Designing a small binder for RlmH

The target is an archaeal RlmH, a methyltransferase that modifies a pseudouridine in 23S ribosomal RNA. The site spans several helices and neighbouring loops, with a mixture of nonpolar, polar and charged side chains.

Target sequence: MMIRIFAIGKVRQSFVRSGMDEYLKRLTKYAKVEYKEVNSFGKLKGFVIALDENGKNFTSEKFASFIKKNTMDNKDVTFVIGEAEGLPKDVVKNADAVISLSSMTFPTQLVRLVFLEQLYRAFTIVKGEKYHK

Starting binder, 73 residues: SEFEELMEALKAFARMEDAPDELLRLGIEVLLKEYREGKISEEEVEEFMRFAKENFGEEKIERMLEEVRRKLQ

Predicted structure:
Amino acid sequence: MMIRIFAIGKVRQSFVRSGMDEYLKRLTKYAKVEYKEVNSFGKLKGFVIALDENGKNFTSEKFASFIKKNTMDNKDVTFVIGEAEGLPKDVVKNADAVISLSSMTFPTQLVRLVFLEQLYRAFTIVKGEKYHK
Amino acid sequence: SEFEELMEALKAFARMEDAPDELLRLGIEVLLKEYREGKISEEEVEEFMRFAKENFGEEKIERMLEEVRRKLQ
């Protein structure tokens, strides 16, 4: 199981970077994890999920169901996250799924931290593990 | 400053209908670490905690604070 997370732009806030590092570490219990901050996307591999404000909005439980289904059906999953301008239109158009979390209205850098927490929470739900809210 | 970053994040969490408790707990943990390192003043800790209690509930925030204090011992 491989999870790739590619995001446009660098995280500069120390709180956000610290929190992201923690959740990226926790995610390694469930998958091989690749996280990169990029200027643009090359050819994307696997099942591509775009995070976009116009995507399908999920609660934590519905997001966990979505993750369960896609990790059963796909060995490689790639999440792509844009900056304040959003993702390039061709990236969104060519994605296999387009989703929105309630967090998409946050400052751009904080969106990444909230996404990683929600992804970790989704895996704990799928595996039936305890995780404090 | 580091305090300003923490307050900005806390204010963003307050705008969420369903802010995850783990993110609040992480914010408190970072706050206390920075305070112990002398990077955040006692007055700034008080401001942060006041805002947190007002927006997320006093009992919940006090419980989180105690949990984080125990973790950092």
């Amino acid at each position: 199981m491989m999870i790739r997370i590619f995001a446009i732009g660098k995280v500069r806030q120390s709180f956000v970077r610290s929190g992201m590092d923690e959740y990226l570490k926790r995610l390694t219990k469930y998958a091989k994890v690749e996280y990169k901050e990029v200027n643009s996307f090359g050819k994307l591999k696997g099942f591509v999920i775009a995070l976009d404000e116009n995507g399908k909005n999920f609660t934590s439980e519905k997001f966990a169901s979505f993750i369960k289904k896609n990790t059963m059906d796909n060995k490689d999953v790639t999440f792509v996250i844009g900056e304040a301008e959003g993702l390039p239109k061709d990236v969104v158009k060519n994605a296999d799924a387009v989703i929105s979390l309630s967090s998409m209205t946050f400052p751009t850098q904080l969106v990444r931290l909230v996404f990683l927490e929600q992804l970790y929470r989704a895996f704990t739900i799928v595996k039936g593990e305890k995780y404090h809210k | 400053s580091e305090f300003e970053e923490l307050m900005e994040a806390l204010k963003a969490f307050a705008r969420m209908e369903d802010a995850p408790d783990e993110l609040l707990r992480l914010g408190i943990e970072v706050l206390l670490k920075e305070y112990r390192e002398g990077k955040i003043s006692e007055e700034e800790v008080e401001e942060f905690m006041r805002f947190a209690k007002e927006n997320f509930g006093e009992e919940k925030i006090e419980r989180m604070l105690e949990e984080v204090r125990r973790k950092l011992q």

All structures and outcomes here are computed, and none has been checked by experiment. Each variant is made from, and compared with, the template, meaning the best design so far.

1. Does swapping leucine 23 to proline hurt or help? This leucine, in the binder's second helix, rests against target Leu113 and Glu117. Prediction: It hurts. No reliable bound arrangement emerges, probably because proline both removes the leucine's packing and strains the helix.

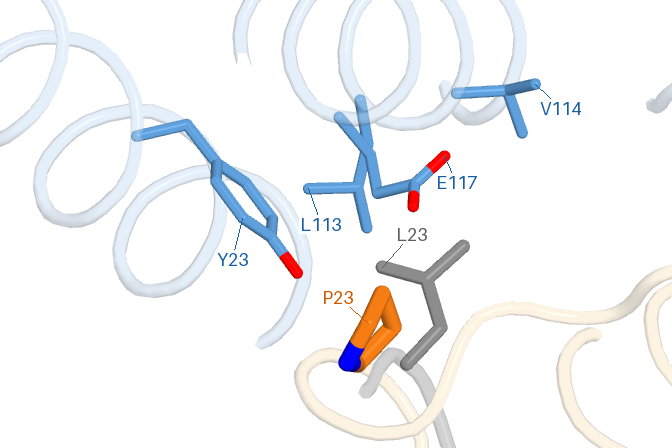
Leucine 23 to proline near target Leu113 and Glu117, with the old side chain gray, the new one orange and target residues blue. Here and below, any dashes link polar atoms that lie close in one sampled model; a bond that most other predictions lack is treated as absent in the text.

2. Is it true that arginine 25 to valine leaves modelled binding unaffected? The arginine, also in the second helix, only grazes target Lys133. Prediction: Yes, essentially unaffected. Valine makes no lasting contact, while binder Leu23 reaches target Tyr23. The arginine seems dispensable.

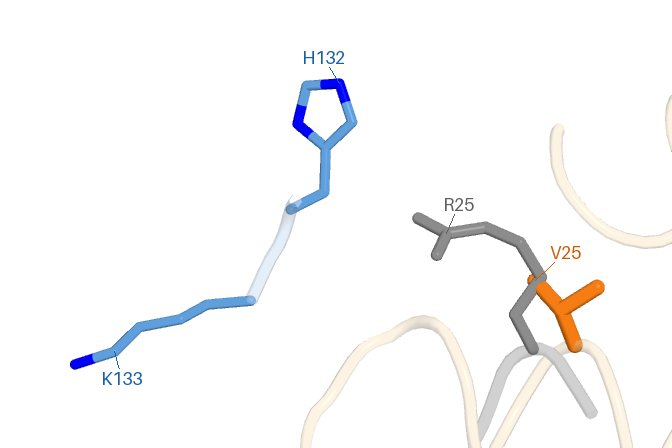
Arginine 25 to valine beside target His132 and Lys133.

3. Would glutamate 8 to arginine, alanine 12 to threonine and methionine 16 to serine hurt together? In the binder's first helix, Glu8 brushes target Pro107 and Ala12 meets target Phe106, as does Met16 from the following loop. Prediction: Yes, they hurt. The binder finds no convincing placement. Lost nonpolar cover for Phe106 may matter, but no single swap can be blamed.

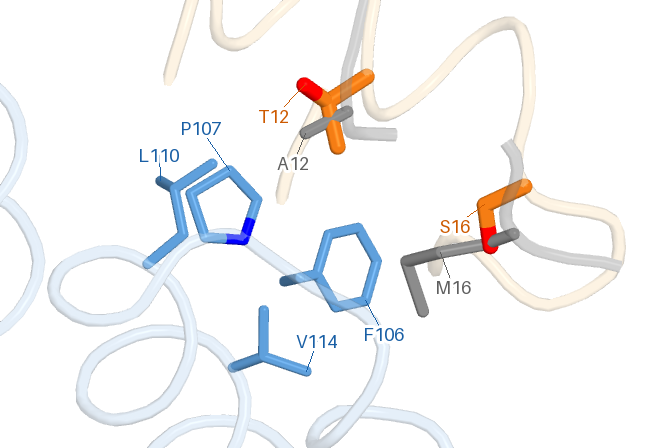
Alanine 12 to threonine and methionine 16 to serine around target Phe106.

4. Suppose methionine 16 to isoleucine, at that loop contact with target Phe106, is called an improvement. Agree or disagree? Prediction: Disagree; it is about equal. Isoleucine keeps the contact, although binder Ala12 loses its own. Another nonpolar side chain apparently serves as well.

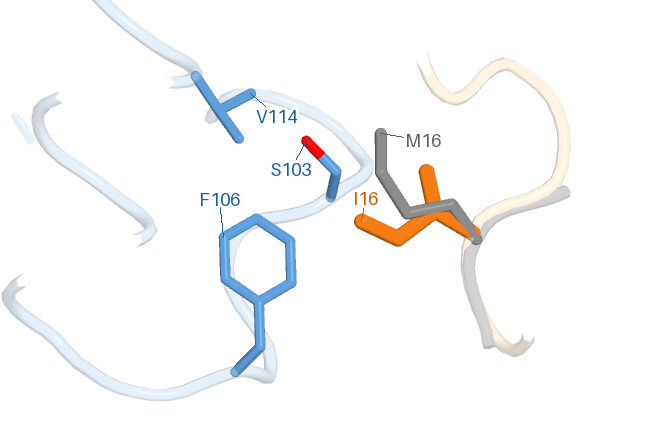
Methionine 16 to isoleucine near target Phe106 and Val114.

5. Does alanine 12 to methionine, enlarging a side chain that touches target Phe106, hurt or help? Prediction: Neither. Methionine spreads across target Phe106, Pro107 and Leu110, and the contacts do not explain why this brings no gain.

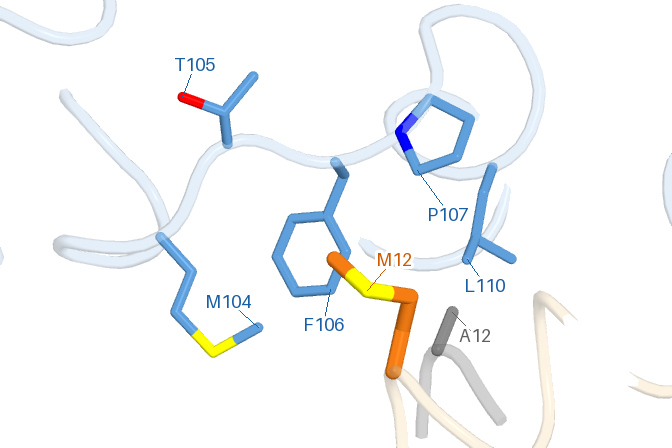
Alanine 12 to methionine with target Phe106, Pro107 and Leu110.

6. Is modelled binding unaffected by methionine 16 to arginine, which puts a charge where methionine meets target Phe106? Prediction: Yes, essentially. Arginine still lies against the ring and hydrogen-bonds to target Thr105, while binder Asp18 bonds to target Ser102. Arginine's long hydrocarbon stem probably stands in for methionine.

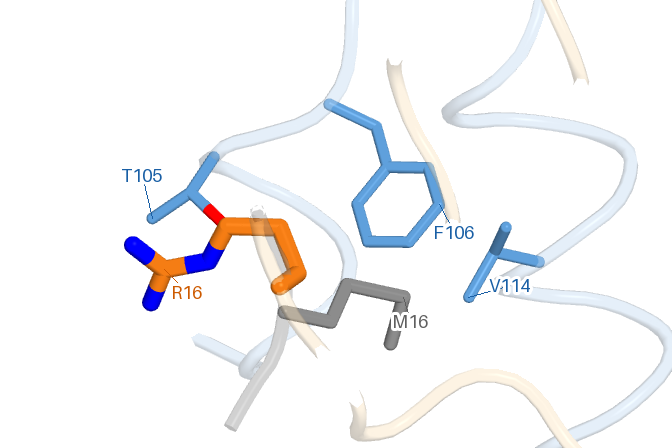
Methionine 16 to arginine beside target Thr105 and Phe106.

7. Would methionine 16 to valine hurt, given the shorter reach toward target Phe106? Prediction: No, likely no real effect. Valine touches target Met104 and Phe106, while binder Phe13 leaves target Leu110. The position appears to accept several shapes.

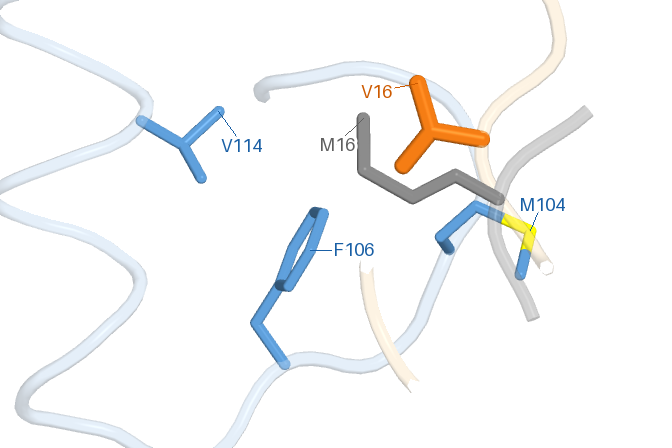
Methionine 16 to valine near target Met104 and Phe106.

8. The claim is that phenylalanine 51 to tyrosine improves on the template. This third-helix residue has no persistent target contact. Agree or disagree? Prediction: Disagree; the two are about equal. Tyrosine makes none either, so its hydroxyl presumably adds nothing to the interface.

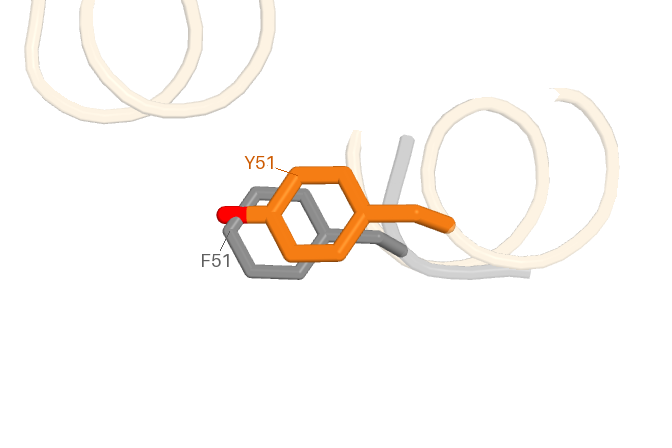
Phenylalanine 51 to tyrosine, with no target residue near enough to draw.

9. Do leucine 6 to threonine, alanine 12 to leucine and leucine 26 to lysine hurt or help? The two original leucines meet target Phe15 from the first and second helices, and the alanine meets target Phe106. Prediction: They hurt. No dependable complex forms in the model. Polar groups may suit Phe15 poorly, though the swaps' effects cannot be separated.

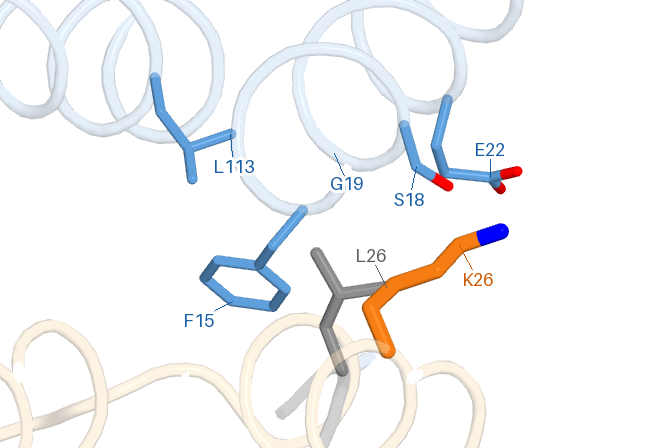
Leucine 26 to lysine near target Phe15, Ser18 and Glu22.

10. Is it true that glutamate 22 to leucine makes no difference? This second-helix glutamate forms a salt bridge with target Arg26 and touches target Tyr131. Prediction: No, binding is expected to rise, and this variant becomes the template. Leucine settles against target Glu22 and Tyr23. Binder Asp18 gains a salt bridge with target Arg121, and binder Pro20 reaches Tyr131. The new packing and neighbouring adjustments plausibly outweigh the lost bridge.

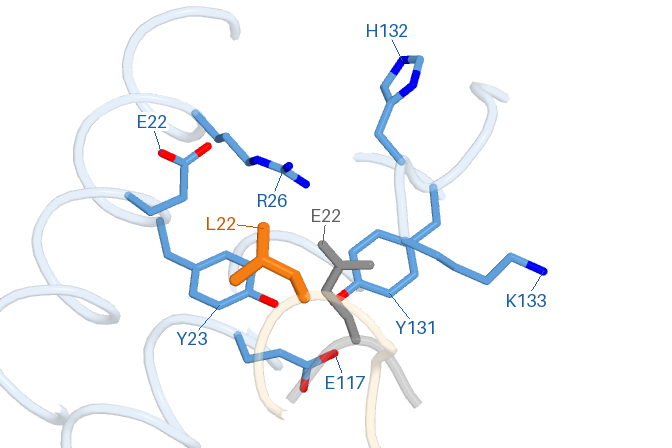
Glutamate 22 to leucine among target Glu22, Tyr23, Arg26 and Tyr131.

11. Would leucine 26 to methionine hurt, where the leucine lies against target Phe15 and Ser18? Prediction: No, probably little effect. Methionine touches target Ser18 and Gly19, apparently an even trade, and the template keeps leucine.

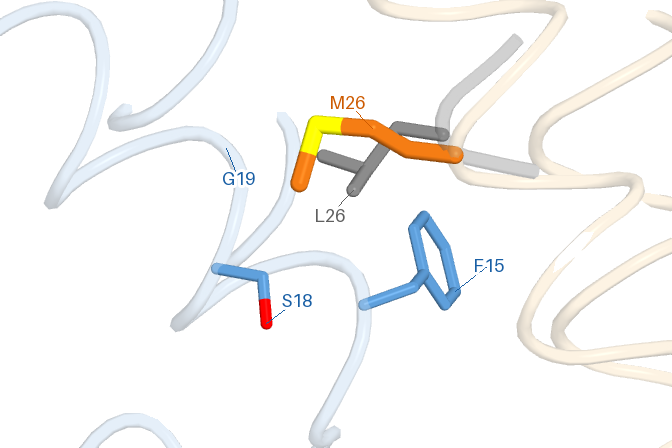
Leucine 26 to methionine with target Phe15, Ser18 and Gly19.

12. Take the claim that leucine 22 to glutamate, glycine 27 to histidine and glutamate 42 to arginine improve the design. The leucine contacts target Glu22 and Tyr23, the second-helix glycine skims target Phe15, and the third-helix glutamate has no steady target partner. Agree or disagree? Prediction: Disagree; modelled binding is worse. Histidine meets Phe15 and the bridge to target Arg26 returns, but binder Asp18 loses target Arg121. Undoing the earlier gain may account for part of the drop.

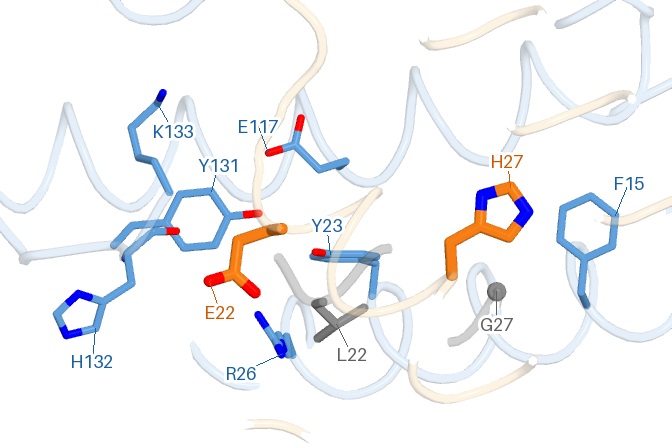
Leucine 22 to glutamate and glycine 27 to histidine, with target Phe15, Arg26 and Tyr131.

13. Does leucine 26 to tyrosine hurt or help at the contact with target Phe15 and Ser18? Prediction: It hurts. Tyrosine keeps both and adds target Gly19 and Glu22. However, binder Pro20 loses target Tyr131, and binder Lys60 approaches the like-charged target Lys133. The bulky ring may shift the whole binder.

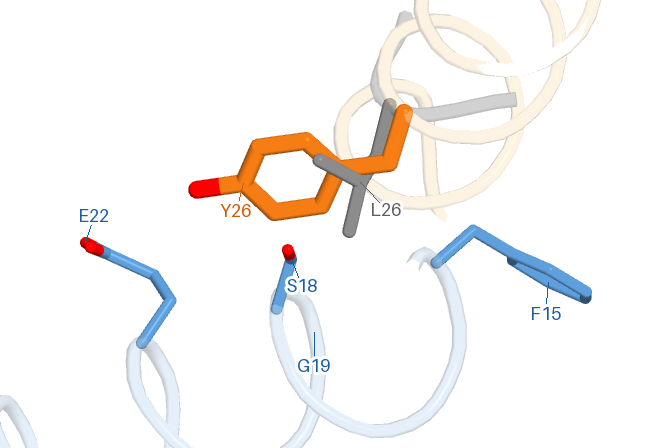
Leucine 26 to tyrosine beside target Phe15, Ser18, Gly19 and Glu22.

14. Is modelled binding unaffected by alanine 9 to tyrosine, methionine 16 to tryptophan and proline 20 to valine? The first-helix alanine sits against target Phe15 and Leu110. In the loop, methionine meets target Phe106 and Val114, and proline meets target Glu117 and Tyr131. Prediction: No, it drops sharply. The binder has no trustworthy placement. Crowding by the large rings or a loosened loop could be responsible.

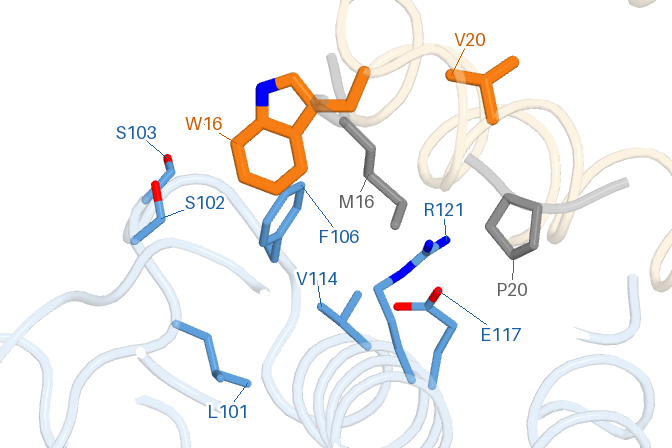
Methionine 16 to tryptophan and proline 20 to valine near target Phe106, Val114 and Glu117.

15. Would alanine 12 to methionine, proline 20 to isoleucine and leucine 23 to methionine hurt? On the target, the alanine touches Phe106, the proline Glu117 and Tyr131, and the leucine Tyr23 and Leu113. Prediction: Yes, badly. No credible complex emerges. Methionine 12 alone is tolerated in the starting design, so suspicion falls on the other two swaps.

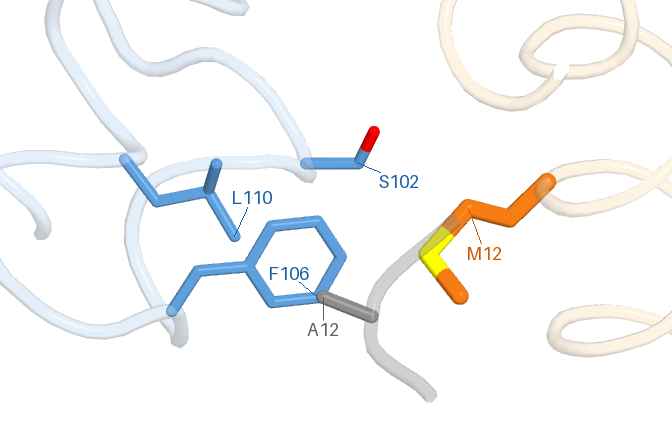
Alanine 12 to methionine near target Phe106 and Leu110, with the variant overlaid on the template's pose.

16. Now the claim is that glutamate 5 to aspartate, leucine 22 to aspartate and leucine 26 to methionine beat the template. The first-helix glutamate touches target Gln13, binder Leu22 meets target Glu22 and Tyr23, and binder Leu26 meets target Phe15 and Ser18. Agree or disagree? Prediction: Agree; computed binding improves, and all three swaps enter the template. Binder Asp5 keeps Gln13, and binder Met26 lies along target Phe15, Gly19 and Glu22. Binder Asp22 forms a salt bridge with target Arg26, hydrogen-bonds to target His132 and touches target Lys133. Aspartate may fit this polar corner better than the longer glutamate, though its contribution is not isolated.

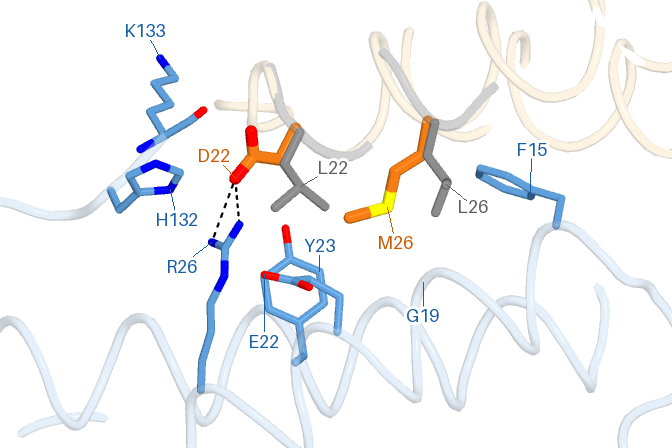
Leucine 22 to aspartate and leucine 26 to methionine, with target Phe15, Arg26 and His132.

17. Does valine 30 to histidine hurt or help? This second-helix valine leans on target Phe15. Prediction: It helps greatly, and the variant becomes the template. Histidine contacts target Ser14 and Phe15 and hydrogen-bonds to the serine. Binder Asp22 trades its contact with target Lys133 for a hydrogen bond to target Tyr23. A ring that can both pack and hydrogen-bond seems well matched to adjacent polar and aromatic residues.

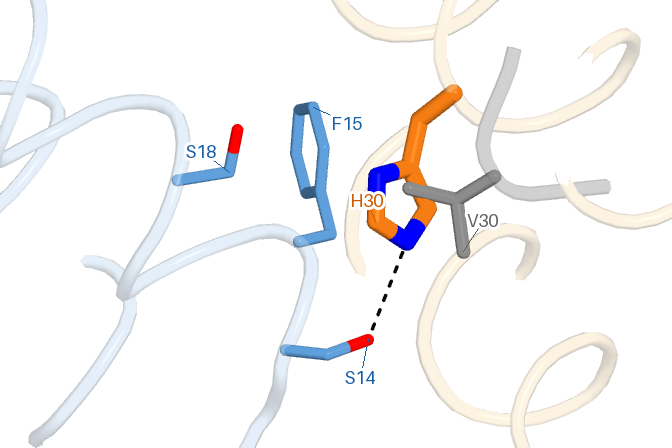
Valine 30 to histidine beside target Ser14, Phe15 and Ser18.

18. Is it true that glycine 27 to phenylalanine changes nothing, where the glycine scarcely reaches target Phe15? Prediction: No, binding is expected to drop. The new ring meets target Phe15 and Leu113, but binder Phe13 loses Phe15, and binder Asp18 loses its bridge to target Arg121. The added bulk probably displaces existing contacts.

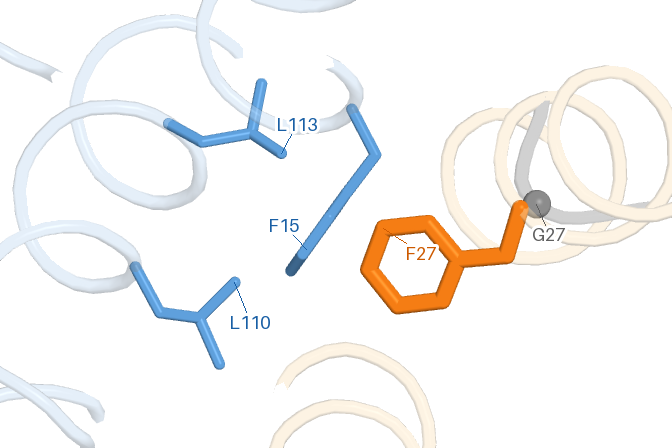
Glycine 27 to phenylalanine among target Phe15, Leu110 and Leu113.

The best design is variant 17, predicted to bind far better than the start. It carries glutamate 5 to aspartate, glutamate 22 to aspartate, leucine 26 to methionine and valine 30 to histidine.

Final sequence: SEFEDLMEALKAFARMEDAPDDLLRMGIEHLLKEYREGKISEEEVEEFMRFAKENFGEEKIERMLEEVRRKLQ

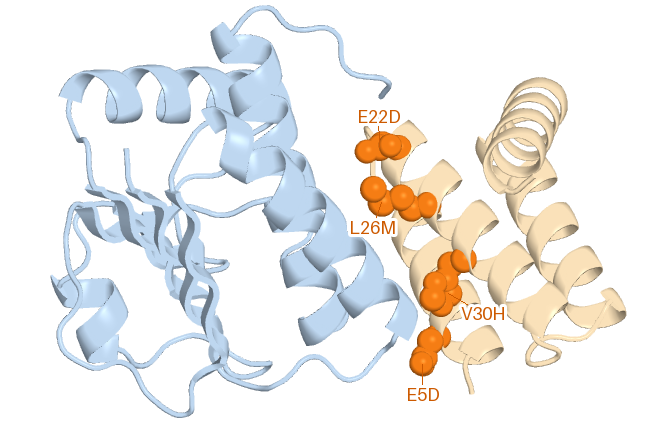
The final complex, with the target pale blue, the binder pale orange and side chains that differ from the start as orange spheres.

What, then, does this target want? The predictions favor a nonpolar core, with binder Leu6, Ala9 and Phe13 over the patch formed by target Phe15 and Leu110, and binder Leu23 against target Tyr23, Leu113 and Glu117. Beside target Phe106 there is latitude: binder position 12 accepts alanine or methionine, and position 16 accepts methionine, isoleucine, valine or arginine.

Around that core, they favor well-placed polar groups, most clearly histidine at binder position 30, facing target Ser14 and Phe15. At binder position 22, leucine beats glutamate, and aspartate paired with target Arg26 does better still when accompanied by binder Asp5 and Met26. The bridge from binder Asp18 to target Arg121 also looks worth keeping.

The predictions disfavor proline at binder position 23, tyrosine at 26 and bulk at 27, along with combinations that replace binder Pro20 or make several nonpolar contacts polar. Touching more of the target does not by itself improve predicted binding, especially when it costs contacts elsewhere.